How does a nanobody grip a mostly helical surface where greasy and charged side chains lie side by side? The target is an antibiotic biosynthesis monooxygenase family protein from Alicyclobacillus, and its site mixes nonpolar groups that favor burial with polar groups that need partners once water is displaced.

Target sequence: MKAVYARVIKVVLGAETGWEAQRIVDVLASVQRKFAGFINVKLLADYENGDYVSISFWETKENAMAAYQSIRNQLKQMIGDSFQWEPSVEYFEVYTPKEISLDSNET

Starting nanobody: EVQLLESGGGLVQPGGSLRLSCAASGRSLSGWFVAWFRQAPGKERELVSEISDDGSLRYADSVKGRFTISRDNSKNTLYLQMNSLKPEDTAVYYCNAIGMTPDALFDYWGQGTLVTVSS

Co-folded model of the target and the binder:
Amino acid sequence: MKAVYARVIKVVLGAETGWEAQRIVDVLASVQRKFAGFINVKLLADYENGDYVSISFWETKENAMAAYQSIRNQLKQMIGDSFQWEPSVEYFEVYTPKEISLDSNET
Amino acid sequence: EVQLLESGGGLVQPGGSLRLSCAASGRSLSGWFVAWFRQAPGKERELVSEISDDGSLRYADSVKGRFTISRDNSKNTLYLQMNSLKPEDTAVYYCNAIGMTPDALFDYWGQGTLVTVSS
């Protein structure tokens, strides 16, 4: 059974950056859809503070890492010099909790 | 190698209308993210409106219902129809186009066109 992997990128852009954060994710997603193993991407946002987490899902860890190597310079260019640091980039194996089907119960 | 040239700015009364154009040369922007930004005196540049790579439209809250972004791919031109203009719409308006491949980011800006809304 092959596990799905998540690549998590955290970025702080500051207040009133929601349009920019969404635009960055949309542009990068347009490119990443063409890489092997891409499944989808979500942006988690605290718009008030400008804290963002991009979570992308991949068929393998190697797929996720190769795609990041291809886009990391473009990500830095789009974020620009104005903000403050080092995105953290981390990889996690995804576990999907077991589901309980009500229709499978007899009684 | 892509050049963006804005036009259509000028002086207009409150409540008036203007149509901005951004002519692109060098290559087709079909499938690119294209946008209008503006910068008022003493303020940071802000995103006004965007057409995404799939054709989806977005507008800043301050301009929704008054501004309409569009494009004409046969003329390789982006437009901004601005209606019901207000003094706070006074700014230099910039055209932007972003295209991205696995190998490169293309990020082009025009030189801007001034819009002044004043009685």

Numbering runs sequentially along each chain, without an antibody numbering scheme. All structures and binding outcomes here come from computed models of the interface, and none is measured.

At the start, the binder's F33 in CDR1 rests on target D26, V27 and S30, and its framework F37 lies against target R23. CDR2 supplies polar contacts, while CDR3 covers a largely nonpolar patch that includes target V27, L28, V31 and M78. Each design alters the current lead, initially this starting nanobody.

Are R58K and P102M together likely to gain or lose affinity? In CDR2, R58 hydrogen-bonds to target Q22 and forms a salt bridge with D26; in CDR3, P102 only brushes target S70 and Q74. Likely neither: predicted affinity holds, and the lead stays. K58 keeps the salt bridge without the hydrogen bond, and M102 remains peripheral. Lysine preserves the positive charge and much of the reach, which may be enough here.

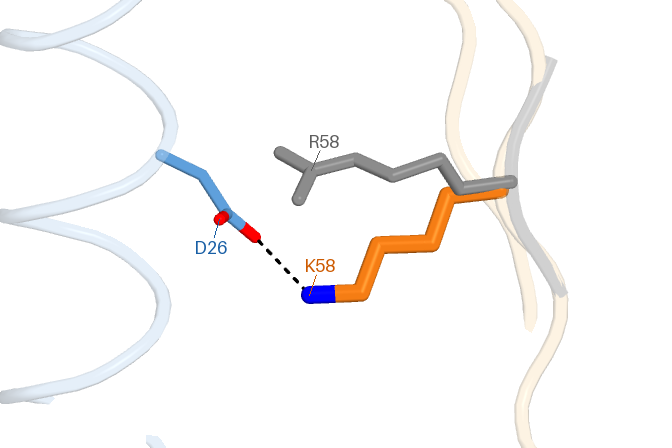
R58K beside target D26, with the old binder laid onto the new pose, the old side chain gray, the new one orange and the target blue. Dashes in these pictures mark polar contacts in a single prediction; the discussion ignores those that don't recur across predictions.

How would binding shift with E50M and D103Y? E50 in CDR2 forms a salt bridge with target R23, while D103 in CDR3 grazes target Q74. It would likely weaken, so both changes are dropped. The model cannot place this binder reliably. Depriving R23 of its acidic partner is a plausible cause, though the bulky tyrosine could also contribute.

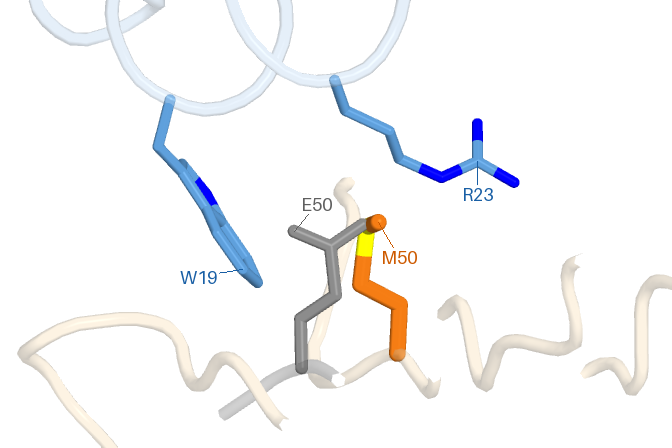
E50M with target W19 and R23.

Does a design with S52K and I98L retain, exceed or fall short of the current lead's binding? S52 in CDR2 has no lasting target contact, and I98 in CDR3 rests on target V27. It is predicted to exceed it and becomes the lead. K52 forms a salt bridge with target D26, L98 reaches R23 as well as V27, and the binder's P102 backbone gains a hydrogen bond to target S70. Both charge pairing and better packing could help, and their shares cannot be separated.

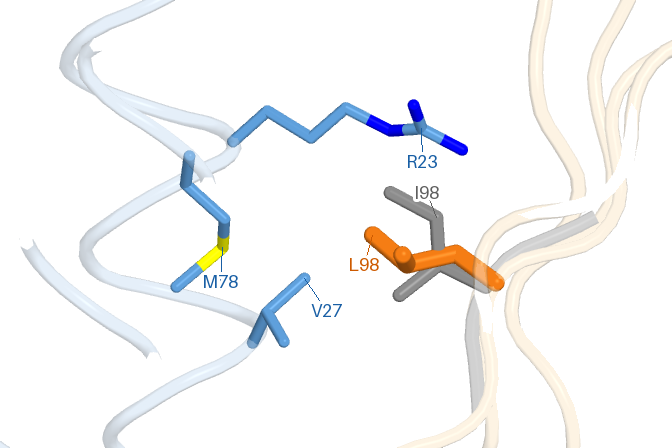
I98L with target R23, V27 and M78.

Do D53L and A104Q make the binder stickier? In the current lead, D53 in CDR2 lightly touches target S30, and A104 in CDR3 skims target Q74. No, it is predicted to be far less sticky, and neither change is kept. No dependable pose emerges. Leucine may suit the polar surroundings of target S30 and R33 poorly, or glutamine may crowd the loop.

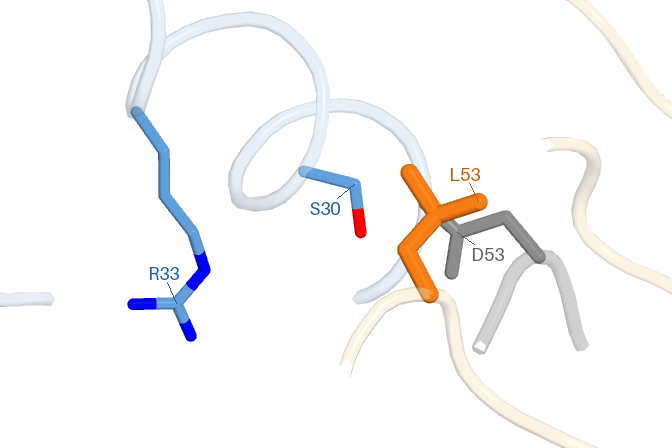
D53L with target S30 and R33.

Is P102A alone likely to gain or lose affinity? This CDR3 proline sits against target F35, and its backbone hydrogen-bonds to target S70 and Q74. Affinity probably holds, and the lead is unchanged. Alanine keeps all these contacts, while the binder's K52 settles against target D26. The proline ring seems dispensable, as fits a position that makes its hydrogen bonds through the backbone.

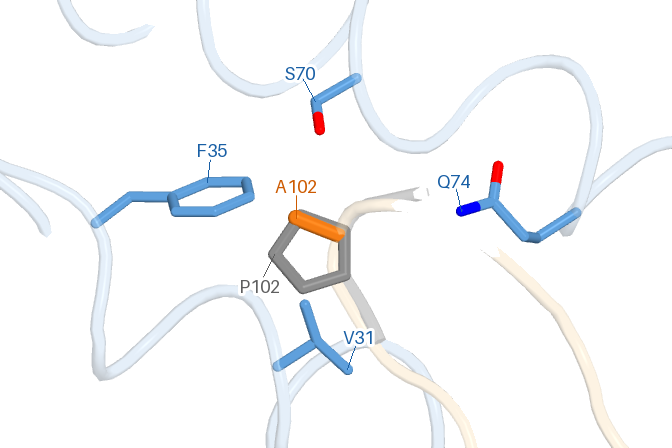
P102A with target V31, F35, S70 and Q74.

How would binding shift if P102A came with D103E? P102 has the contacts just described, and neighboring D103 only grazes target Q74. It would probably strengthen, and both changes enter the lead. A102 still meets target F35 and bonds to Q74, though no longer to S70, while E103 remains at the fringe. Since P102A alone makes little difference, the longer acid seems to matter, by itself or together with alanine. The contacts do not reveal why.

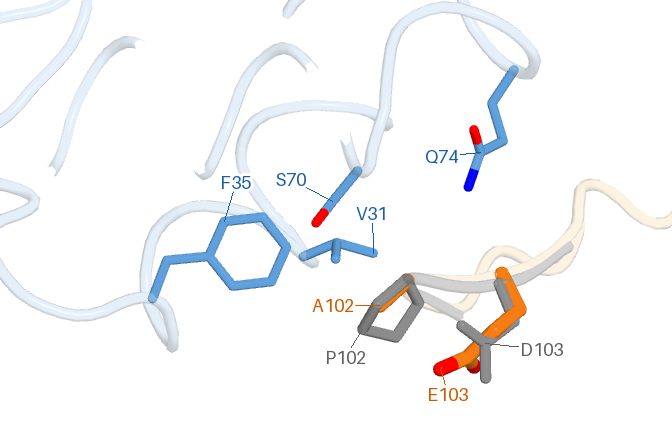
P102A and D103E with target V31, F35, S70 and Q74.

Does a design with N96Y and E103R retain, exceed or fall short of the lead's binding? N96, at the base of CDR3, hydrogen-bonds to target R23, and E103 makes glancing contact with target Q74. It is predicted to fall far short and is set aside. Its placement on the target is uncertain. Tyrosine may be too large for the space beside R23, but the charge reversal at 103 is also a suspect.

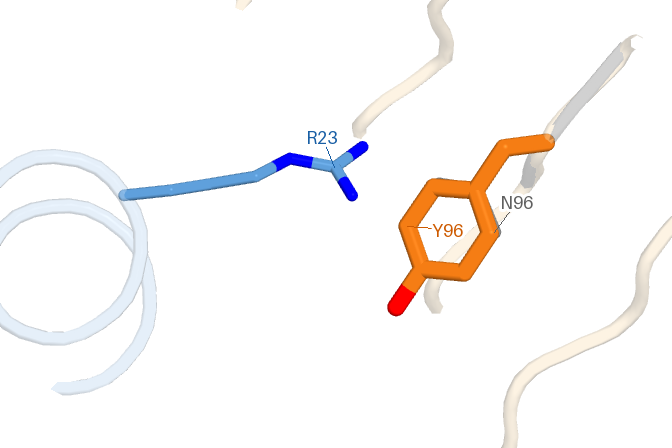
N96Y near target R23, with the variant laid onto the earlier design's pose.

Does D107N make the binder stickier? D107, late in CDR3, has no consistent contact with the target. No, the model makes it much less sticky, and aspartate stays. N107 has no steady partner on the target either, so contacts do not explain the loss. The acid may help shape CDR3 or contribute a useful overall charge.

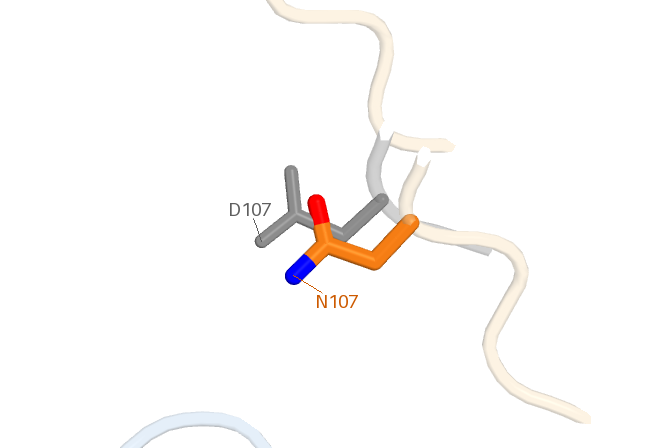
D107N, with no target residue close enough to be drawn.

Are D53G and L98V likely to gain or lose affinity? In this lead, D53 forms a salt bridge with target R33, and L98 lies against target R23 and V27. They are likely to lose a great deal, so the lead stands. G53 has no regular target contact, and V98 reaches V27 alone. Each shorter residue gives up an interaction, and either loss could account for the result.

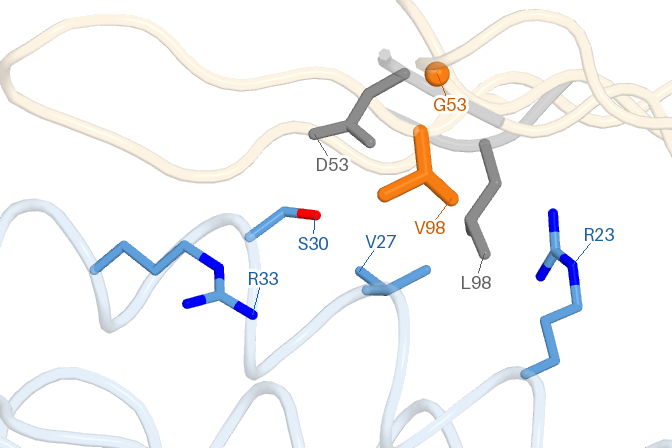
L98V and D53G with target R23, V27, S30 and R33.

How would binding shift with R58H? Here the CDR2 arginine hydrogen-bonds to target Q22. It would likely weaken sharply, and the change is discarded. The model finds no convincing arrangement for the complex. Histidine is shorter and mostly uncharged at neutral pH. Given the earlier tolerance of lysine, this position appears to favor a long, positive side chain.

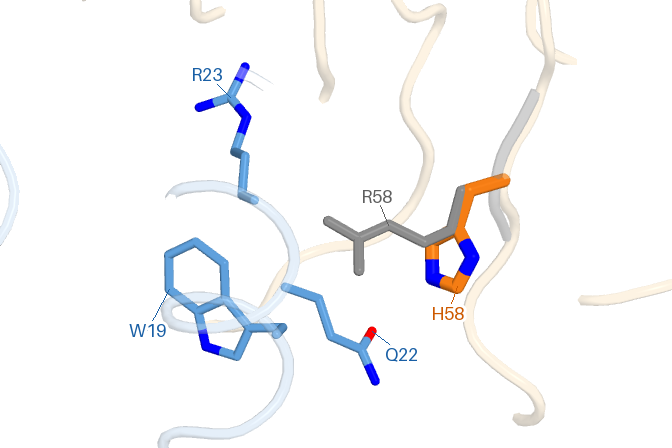
R58H near target W19, Q22 and R23, with the variant laid onto the earlier design's pose.

Does the G99R design retain, exceed or fall short of the lead's binding? G99 in CDR3 makes no sustained contact with the target. It is predicted to exceed it and takes over as lead. R99 lies near target K34, a pairing of like charges that does not explain the gain. Elsewhere, the binder's D53 gains a hydrogen bond to target S30. Replacing flexible glycine may steady the loop and adjust how the binder sits.

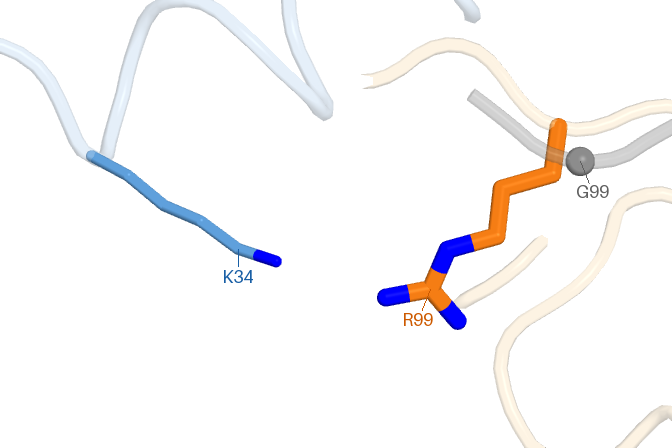
G99R with target K34.

Do M100F and A104G make the binder stickier? M100 in CDR3 nestles among target V27, L28, V31, I71, Q74 and M78, while A104 just brushes Q74. No, predicted binding is far weaker, and neither is retained. F100 picks up target L75 but loses V31, and G104 stays marginal. The binder's L98 leaves target R23, while its A60 meets target W19. A rigid ring may shift the binder where flexible methionine adapts, although glycine could also loosen the loop.

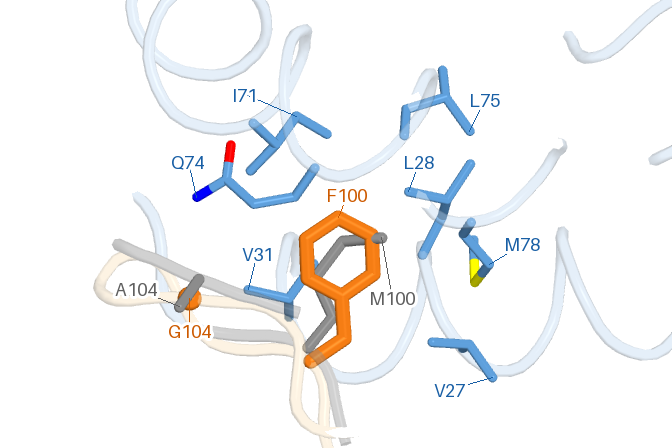
M100F and A104G with target V27, L28, V31, I71, Q74, L75 and M78.

Are N96S and A102I likely to gain or lose affinity? N96 hydrogen-bonds to target R23, and A102 touches target F35 while its backbone bonds to Q74. They are likely to lose affinity, leaving the lead in place. S96 hardly reaches R23, I102 keeps alanine's contacts, and the binder's D53 loses its bond to target S30. Serine's short reach is a reasonable explanation, though isoleucine's added bulk cannot be excluded.

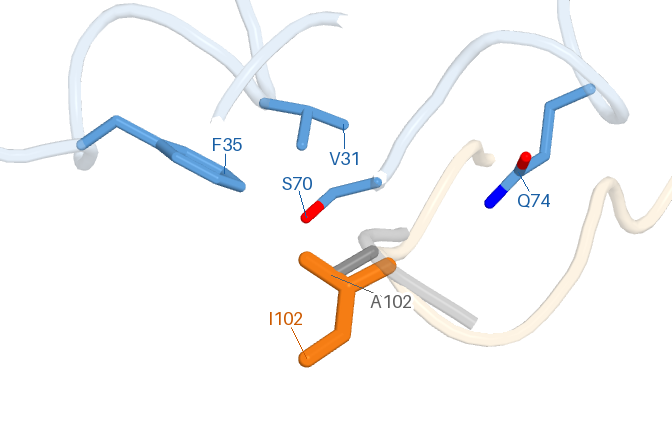
A102I with target V31, F35, S70 and Q74.

How would binding shift with R58K and L105A? R58 now lies against target W19 and hydrogen-bonds to Q22, while L105 in CDR3 covers target Q74, Q77 and M78. It would probably weaken greatly, so neither carries forward. K58 keeps the Q22 bond but leaves W19, and A105 touches only Q74. The binder's L98 gains target M78 as its M100 loses I71. Earlier tolerance of R58K points toward the lost leucine, but that was in a different background, and the W19 contact may matter too.

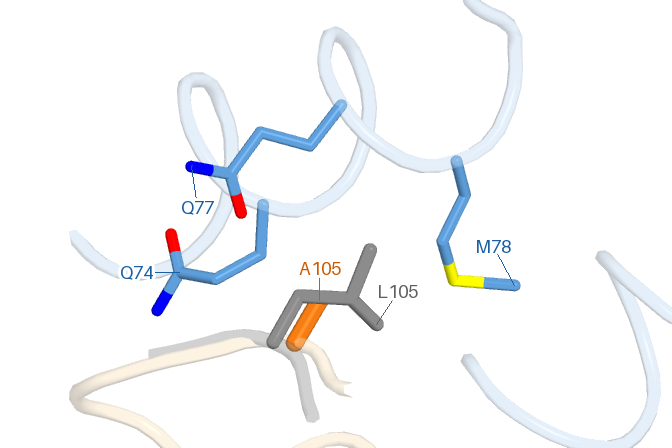
L105A with target Q74, Q77 and M78.

Does a design with D53E and L98Y retain, exceed or fall short of the lead's binding? D53 hydrogen-bonds to target S30 and pairs with R33, and L98 rests on target R23. It is predicted to fall short by a wide margin and is not adopted. E53 touches S30 without either polar bond, while Y98 spreads across target R23, V27 and M78. The longer acid may be misaligned, or the ring may be too bulky despite its broader contact.

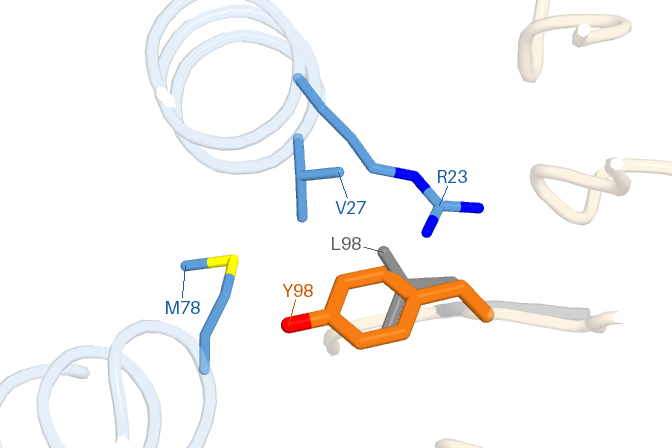
L98Y with target R23, V27 and M78.

Does N96P make the binder stickier? The asparagine supplies a hydrogen bond to target R23. No, it is expected to be far less sticky, and N96 stays. The modelled complex has no trustworthy pose. Proline cannot make that side-chain bond, and it may also distort the strand leading into CDR3.

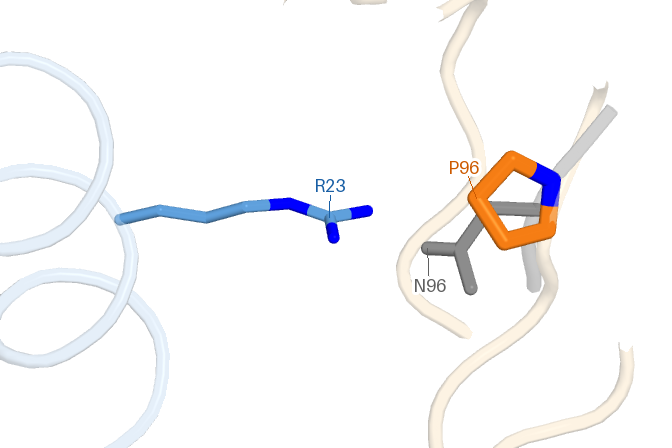
N96P near target R23, with the variant laid onto the earlier design's pose.

Are R58T and N96D likely to gain or lose affinity? R58 contacts target W19 and Q22, and N96 bonds to target R23. They are likely to lose heavily, and both are dropped. The model cannot settle on a binding position. Threonine lacks the length and charge that position 58 seems to favor. Aspartate might in principle pair with R23, but its own effect cannot be read from this combination.

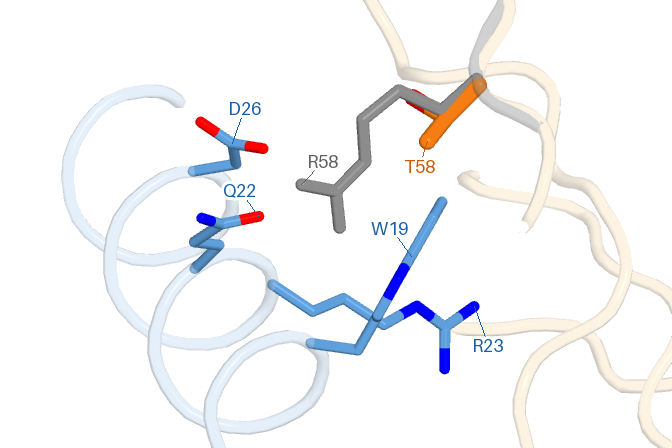
R58T near target W19, Q22, R23 and D26, with the variant laid onto the earlier design's pose.

The best design overall carries S52K, I98L, G99R, P102A and D103E. Its predicted binding is far better than the starting nanobody's, and its interface is modelled with confidence.

Final nanobody: EVQLLESGGGLVQPGGSLRLSCAASGRSLSGWFVAWFRQAPGKERELVSEIKDDGSLRYADSVKGRFTISRDNSKNTLYLQMNSLKPEDTAVYYCNALRMTAEALFDYWGQGTLVTVSS

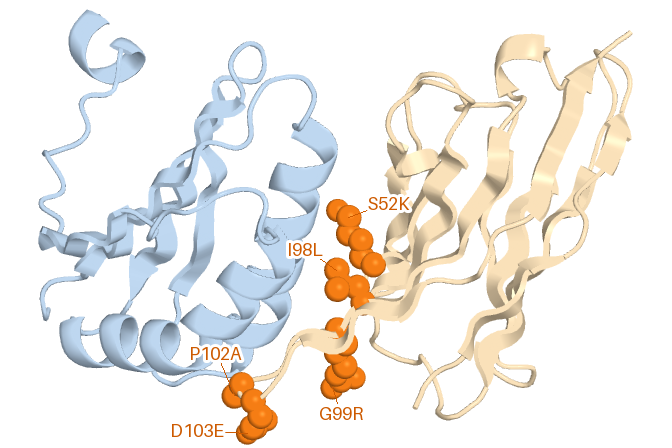
The whole final complex, with the target pale blue, the binder pale orange and side chains that differ from the start as orange spheres.

For this target, the predictions favor a nonpolar center with closely fitted polar partners around it. The binder's flexible M100 fills the patch around target V27, L28, V31, I71 and M78, flanked by leucines at 98 and 105. Its F33, F37 and L47 cover the helix running from target W19 to S30. Binder positions 101 and 102 bond to target Q74 through their backbones, and a small alanine suffices at 102.

Among the polar positions, the predictions favor lysine at 52 for target D26, aspartate at 53 for target S30 and R33, and asparagine at 96 for target R23. Position 58 suits a long, positive side chain beside target W19 and Q22. The binder's E50, R99, E103 and D107 are worth keeping, although their final contacts do not explain their value.

The models argue against proline at 96, histidine at 58 and neutralizing D107. They also caution against shrinking the leucines, placing aromatic rings at 96, 98 or 100, and replacing D53, though that evidence comes from paired changes.